# Substitutions in a nanobody against a CMP/dCMP-type deaminase

The surface this nanobody covers is made of a helix near the target's N-terminus, a neighbouring stretch of β-strand and the edges of nearby loops. The target is a CMP/dCMP-type deaminase domain-containing protein from the Terrabacteria group, possibly just one domain of it.

Target sequence: MIKKKYSHRTIQDEKIQKLYLAAKAVAVPQVISEQMCSGGVGAAVCSKQGRIFTGVCVDTDCSLGMCAERNALSTMITAGEFDVDMVIAVNKNGKVLPPCGACREFMGQFSHANDIQVVVDNDGTVVHLRDLMPFPY

Starting nanobody: QVQLQESGGGLVQAGGSLRLSCVASGRSLSRFFVVWFRQAPGKERKFVAAIEGTSTYYAESVKGRFTISRDNAKNTVHLQMNSLKPEDTAVYYCHSFKGMDQFEYWGKGTQVTVSS

Here is the predicted structure of the unmutated complex.
Amino acid sequence: MIKKKYSHRTIQDEKIQKLYLAAKAVAVPQVISEQMCSGGVGAAVCSKQGRIFTGVCVDTDCSLGMCAERNALSTMITAGEFDVDMVIAVNKNGKVLPPCGACREFMGQFSHANDIQVVVDNDGTVVHLRDLMPFPY
Amino acid sequence: QVQLQESGGGLVQAGGSLRLSCVASGRSLSRFFVVWFRQAPGKERKFVAAIEGTSTYYAESVKGRFTISRDNAKNTVHLQMNSLKPEDTAVYYCHSFKGMDQFEYWGKGTQVTVSS
């Protein structure tokens, strides 16, 4: 049972809700081919400048897929924004999912990665990436 | 330029109902999220409800009591608030944004006061 909520997250309730809504809206499953589907998970990231970017997971045969978070972060990079503020991932049923290890490492490669905020549950619990990956590569 | 105007606030007894409206001018919001936030005195602004397309979202504290809806012909979003409680007392703000764009807009807010 998770009982801790960081008190500083209360000043960010607006931001968390906007990211949740954006991530949930793109979490729409699609069958692309016999070997590829997308949208079981949607992600939203907010840059330090306040822009929101989204991405969907892609699942494939032969393990060529892409996590929703990495897709959203790559979209942010393509738009010329490189400083991550907050990340959330949401499945098609509206459940907030903490990031997998690959996504934690990908986030860890950004400048100021220790300060990246991650929403990890539907109660609005926010942690910093340092708390999820205390001994980064 | 987009402007959001809230209306429908006021004073109501506990258990009563109010209907808030958010009218947009300058741009259609049919593809934007439209979100109601509320702010009680001395407290942070909190999420109440949102609509995007036909999808609706509610804070747990208002589920079953509040209903959000959209009238695209009038570029208006409504928040029907039933079974009001003193805890619902706040300034209610209409907010709109689109996920991939930097366009976001705020209304000036409308006061809702629920007396015991």

On the target, the helical part runs from D13 to A25 and the strand from G50 to T54. Numbering is sequential along each chain and follows no antibody scheme. All structures and outcomes here come from computation, with no assay behind them. Each variant is built on the best design so far and compared with it.

## G99L

The starting design has no reliable pose, so its CDR3 residue G99 has no known partners. What happens when it gains a leucine side chain?

Computed binding goes up sharply, and G99L is kept. L99 rests against the target's I52 and T54, probably giving the loop a hydrophobic foothold on the strand.

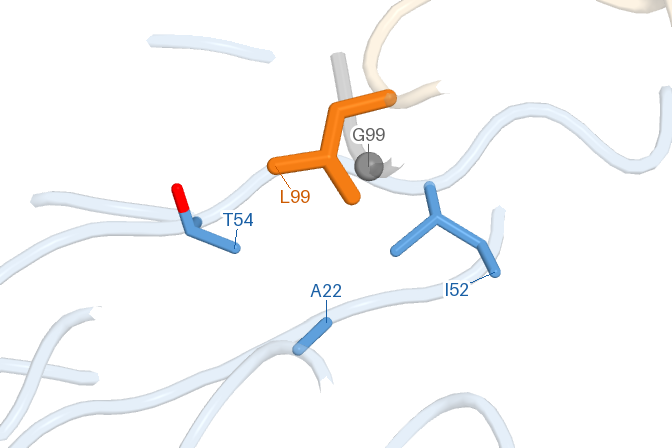
G99L beside target A22, I52 and T54, with the old side chain gray, the new one orange and target residues blue. Only one of the repeated predictions is pictured each time, with dashes for its possible hydrogen bonds; the text follows the consensus of the predictions, so the two can differ.

## E52D + D101E

The binder's E52 in CDR2 grazes target A25, and its D101 in CDR3 grazes target R51. Does shortening one acid and lengthening the other matter?

Computed binding holds about level, so neither substitution is kept. Both contacts remain faint. New hydrogen bonds, from the binder's M100 backbone to target R51 and from its Q102 to the target's Q49 backbone, bring no net gain.

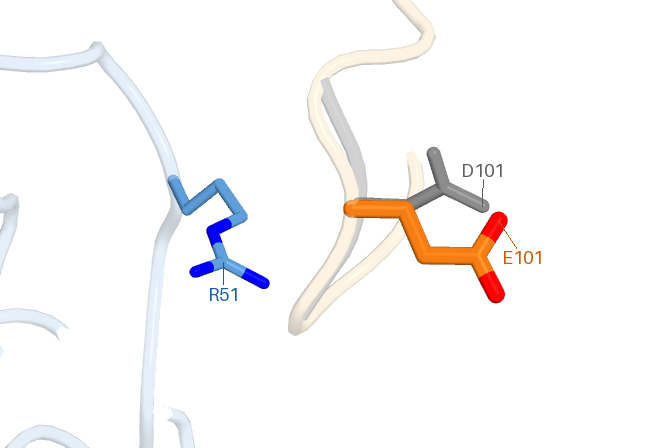
D101E beside target R51.

## F97V + Q102E

In CDR3, F97 lies against target K18 and I52, and Q102 against target R51. How do a smaller hydrophobe and an added negative charge fare?

Computed binding goes down steeply, and no dependable pose remains. Valine may be too short to span helix and strand, although either substitution could be responsible.

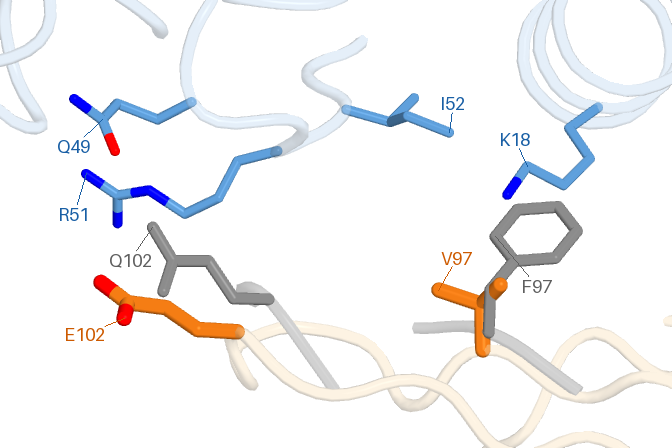
F97V + Q102E laid onto the earlier design's pose, with target K18, Q49, R51 and I52.

## F97P + M100F

Next to F97 and its contacts with target K18 and I52, the binder's M100 leans on target F53 and makes a backbone-to-backbone hydrogen bond with target I52. What do proline and phenylalanine do here?

The pose becomes uncertain and computed binding goes far down. Proline removes the aromatic ring and restricts the backbone, a plausible cause that cannot be separated from M100F.

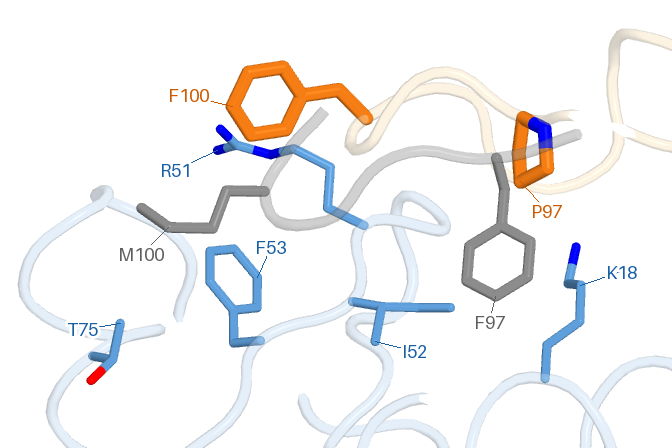
F97P + M100F laid onto the earlier design's pose, with target K18, R51, I52 and F53.

## D101G + E104A

The binder's D101 only brushes target R51, while its E104 forms a salt bridge with target K18. What follows from removing both charges?

Computed binding goes down by a large margin. G101 still brushes R51 and the binder's M100 backbone gains a hydrogen bond to it, but A104 makes no lasting contact. The lost salt bridge is the likelier cause, though glycine could also loosen the loop.

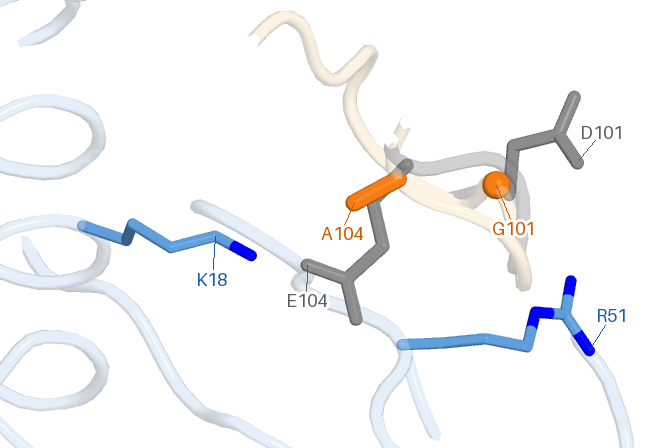
D101G + E104A with target K18 and R51.

## M100T

The binder's M100 meets the strand through its backbone at target I52 and its side chain at target F53. How does threonine compare?

It sends computed binding far down. T100 has no stable contact, and the damage spreads: the binder's F97 and L99 leave target I52, and its F47 leaves target L21, although L99 picks up target A22. A side chain branched so near the backbone may disturb the loop shape that pairs with the strand.

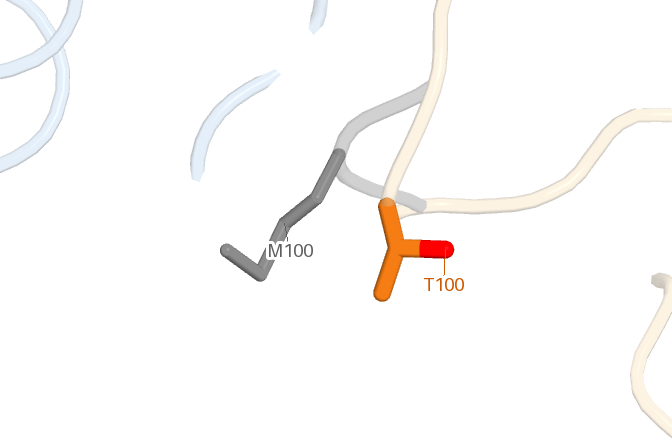
M100T with the old binder laid onto the new pose and no target residue close enough to draw.

## Y57F + M100G

Y57 in CDR2 sits on target L21 and K24, and M100 engages target I52 and F53. What if the first loses its hydroxyl and the second its whole side chain?

Computed binding goes up, and both substitutions are carried forward. F57 now reaches target A25 as well, while G100 gives up F53 but keeps the backbone bond to I52. The less polar ring may suit the helix, and the methionine side chain seems dispensable, but neither substitution can claim the gain alone.

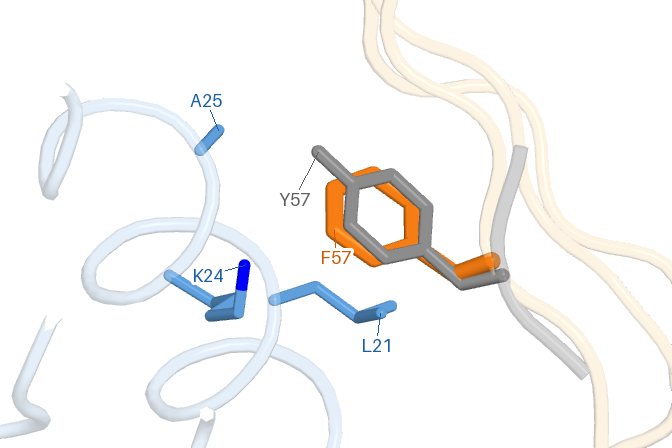
Y57F with target L21, K24 and A25.

## L29I

L29 in CDR1 has no persistent contact with the target. Does switching to its isomer make a difference?

Computed binding is essentially unchanged, and leucine stays. I29 is no more involved, as fits a position outside the interface.

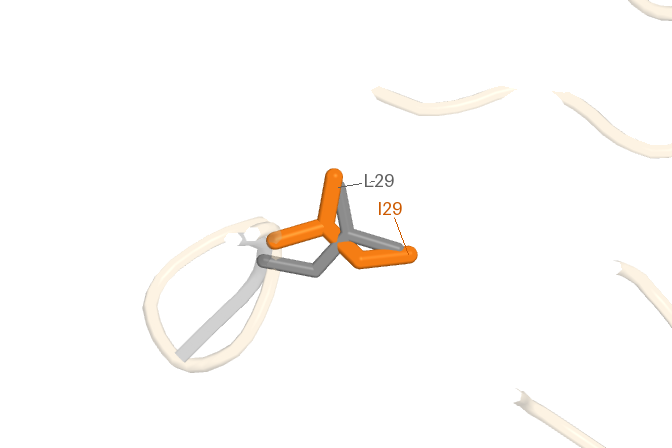
L29I, with no target residue close enough to draw.

## L99Y + E104I

The binder's L99 covers target I52 and T54, and its E104 pairs with target K18. What comes of a larger ring at one and a hydrophobe at the other?

Computed binding goes down heavily, leaving no trustworthy pose. Isoleucine cannot form the salt bridge and tyrosine may crowd the strand; either could account for the loss.

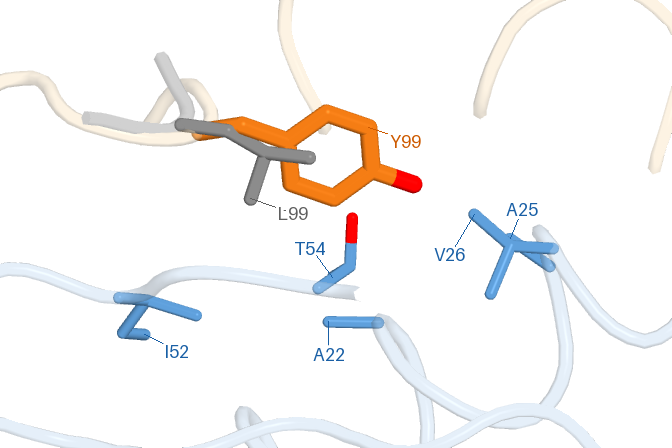
L99Y with target A22, A25, V26, I52 and T54.

## F33Y + F97L

F33 in CDR1 lies across target L21, A22 and A25, while F97 touches target K18 and I52. How does the interface respond to these two fairly conservative substitutions?

Down goes computed binding, by a wide margin, and the binder can no longer be placed reliably. A hydroxyl may be unwelcome on that nonpolar patch, or leucine may fill less space than the ring it replaces.

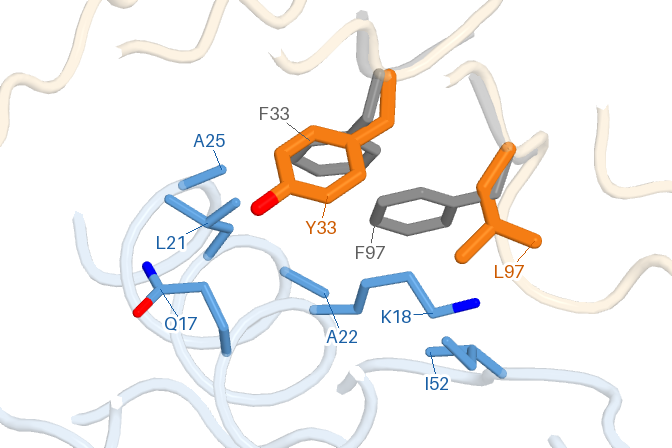
F33Y + F97L laid onto the earlier design's pose, with target K18, L21, A22, A25 and I52.

## F57L

The binder's F57 spans target L21, K24 and A25. Is leucine equivalent to phenylalanine here?

With leucine, computed binding goes down sharply. L57 keeps L21 and gains target Y20, but loses K24 and A25. This suggests that the position needs the reach and flat face of a ring.

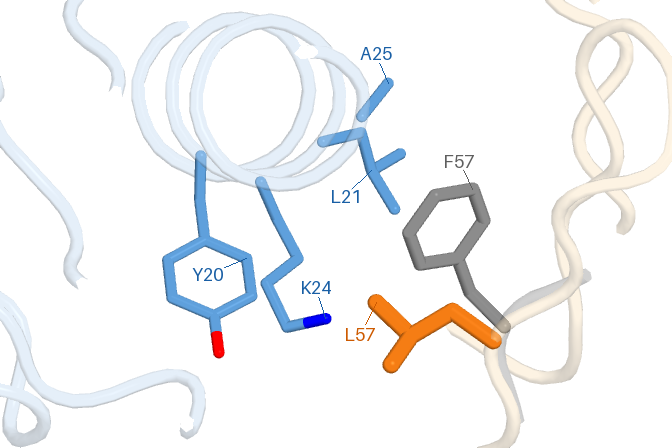
F57L with target Y20, L21, K24 and A25.

## F33Y + F57Y

The binder's F33 and F57 share target L21 and A25, with F33 also on A22 and F57 on K24. What does adding a hydroxyl to each do?

Computed binding goes a long way down. Y33 keeps the same partners, whereas Y57 retains only L21. Burying hydroxyls against a largely nonpolar surface may be costly, though the share of each is unknown.

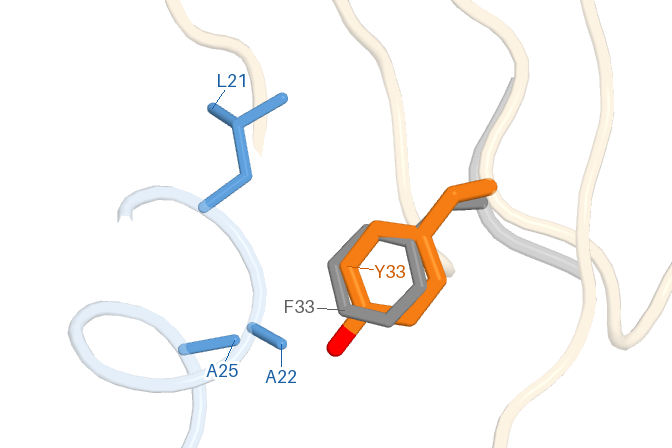
F33Y with target L21, A22 and A25.

## F33V + F97W

F33 occupies target L21, A22 and A25, and F97 bridges target K18 and I52. What if the first shrinks while the second grows?

No convincing pose emerges, and computed binding goes down greatly. Valine may leave a gap over the helix, and tryptophan may be too bulky for the space beside the strand.

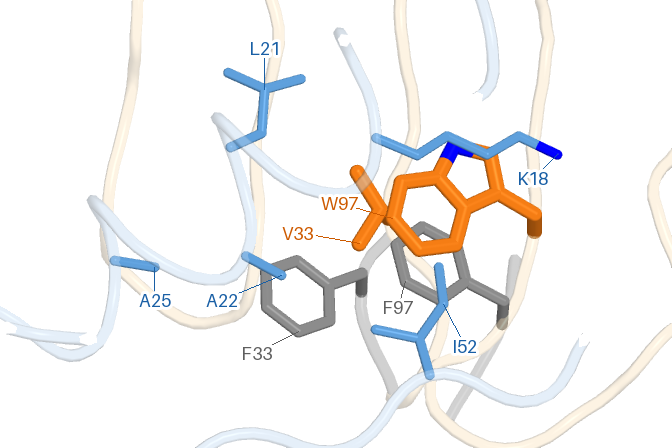
F33V + F97W with target K18, L21, A22, A25 and I52.

## L99K

The binder's L99 makes nonpolar contact with target I52 and T54. How does a long, charged side chain do instead?

Computed binding goes down steeply. K99 touches T54 and forms a hydrogen bond with it, but loses I52. The new bond apparently cannot repay the lost hydrophobic packing.

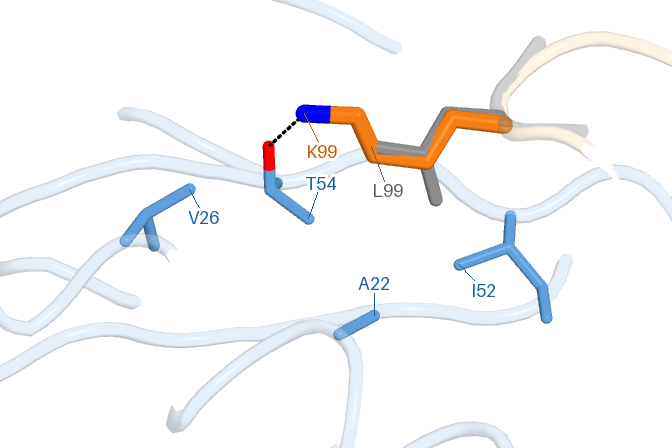
L99K with target A22, V26, I52 and T54.

## D101E + E104D

The binder's D101 skims target G50 and R51, and its E104 is salt-bridged to target K18. What happens when the two acids trade lengths?

This time computed binding goes up, and the pair is kept. D104 preserves the bridge, E101 remains peripheral, and the binder's Q102 stops packing against R51. Since D101E brought no gain earlier alongside E52D, the shorter acid at 104 may be what helps, but the contacts do not settle it.

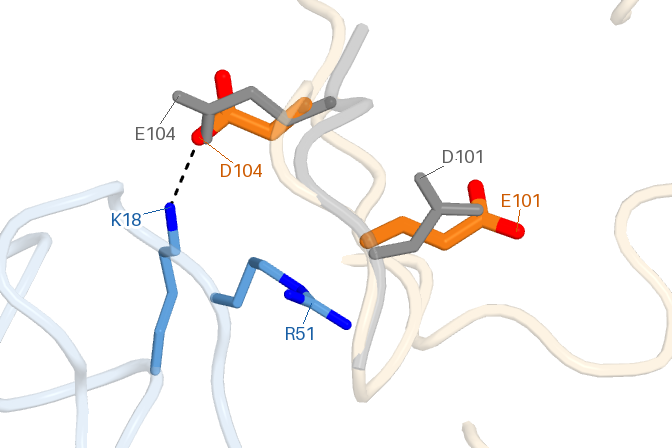
D101E + E104D with target K18 and R51.

## E101Y

The binder's E101 has only glancing contact with target G50 and R51. What does an aromatic residue do in its place?

Computed binding goes down, so glutamate stays. Y101 is just as marginal, and the binder's E44 no longer sits near the like-charged target D13. These contacts do not explain the drop, though a distant attraction to R51 may have been lost.

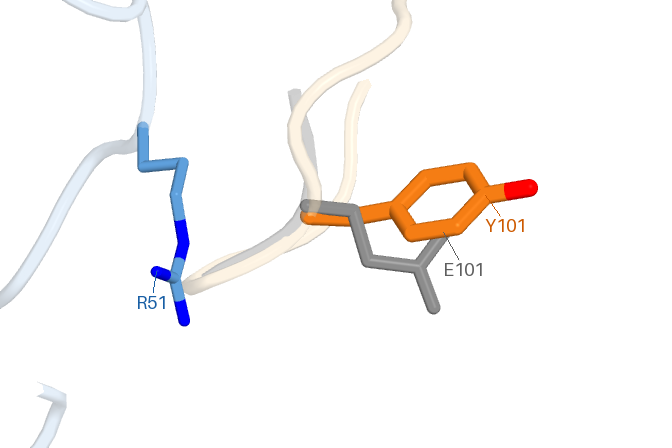
E101Y beside target R51.

## F103N

F103 in CDR3 has no steady partner on the target. Does making it small and polar matter?

Computed binding stays about where it was, and the substitution is not kept. N103 is also out of contact. The binder's F47 gains a backbone hydrogen bond to target Q12 and its E44 is no longer close to target D13, without evident benefit.

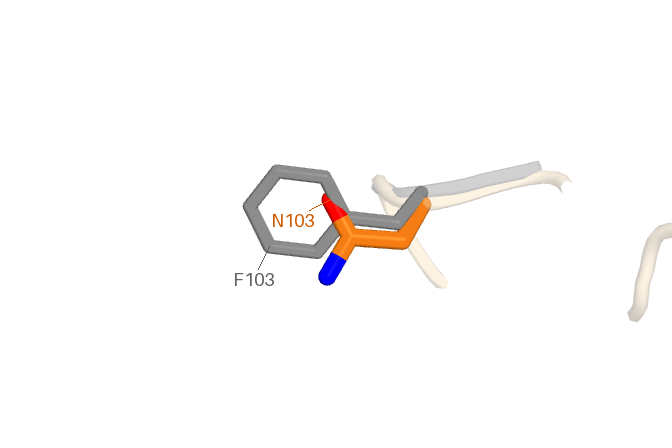
F103N, with no target residue close enough to draw.

## E101D + Q102P

The binder's E101 and Q102 both graze target G50 and R51, and Q102 also grazes Q49. How does a shorter acid followed by a rigid proline fare?

Computed binding goes down, and neither is retained. P102 settles against R51, while D101 stays at the margin. Proline may strain the loop, or the shorter acid may contribute; the added contact offers no explanation.

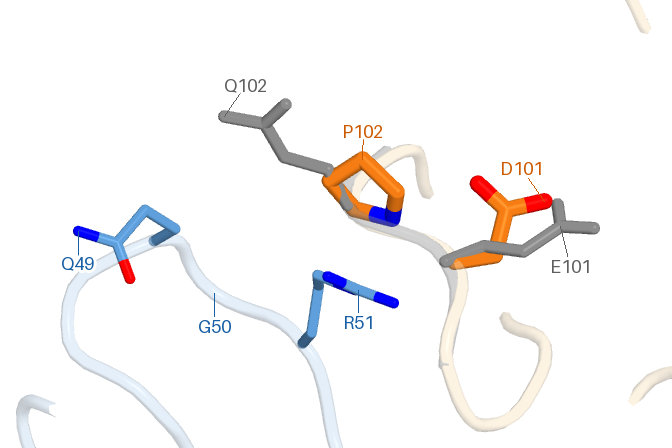
E101D + Q102P with target Q49, G50 and R51.

## What this target wants from a binder

The best design overall carries Y57F + G99L + M100G + D101E + E104D. Its computed binding is far above that of the start, and its interface is predicted with confidence.

Final nanobody: QVQLQESGGGLVQAGGSLRLSCVASGRSLSRFFVVWFRQAPGKERKFVAAIEGTSTFYAESVKGRFTISRDNAKNTVHLQMNSLKPEDTAVYYCHSFKLGEQFDYWGKGTQVTVSS

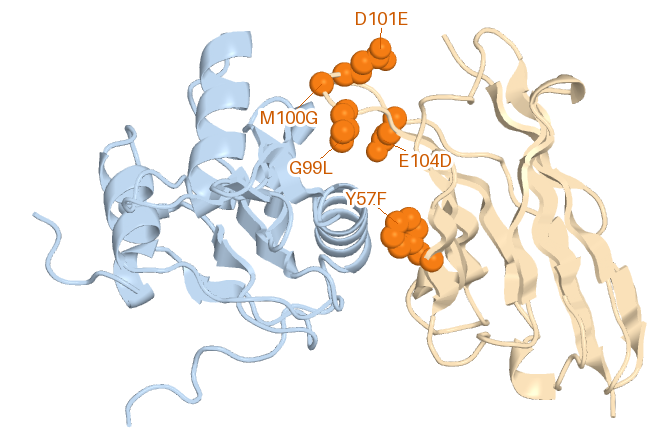
The final complex, with the target pale blue, the binder pale orange and side chains that differ from the start as orange spheres.

The predictions favor a hydrophobic cover over the target's helix around L21. The binder's F33 and F57 supply it, together with V35, F47 and A50, which were not varied. At 57, phenylalanine does better than leucine, and variants carrying tyrosine or valine at 33 fare badly.

Toward the strand, they favor F97 between target K18 and I52, leucine at 99 on target I52 and T54, and a residue at 100 that preserves the backbone bond to I52, as glycine does. Every variant replacing F97 loses its pose, though each also carries a second substitution.

Among charges, they favor an acid at binder position 104 facing target K18, with D104 and E101 the best pairing tried. The binder's H95 also touches K18, while its framework R45 forms a salt bridge with target E14, flanked by F37 and W106; these were not varied either.

The predictions argue against lysine at binder position 99, threonine at 100, tyrosine at 101 and removal of the charge at 104. The substitutions tried at 29 and 103, which lack steady contact with the target, make little difference.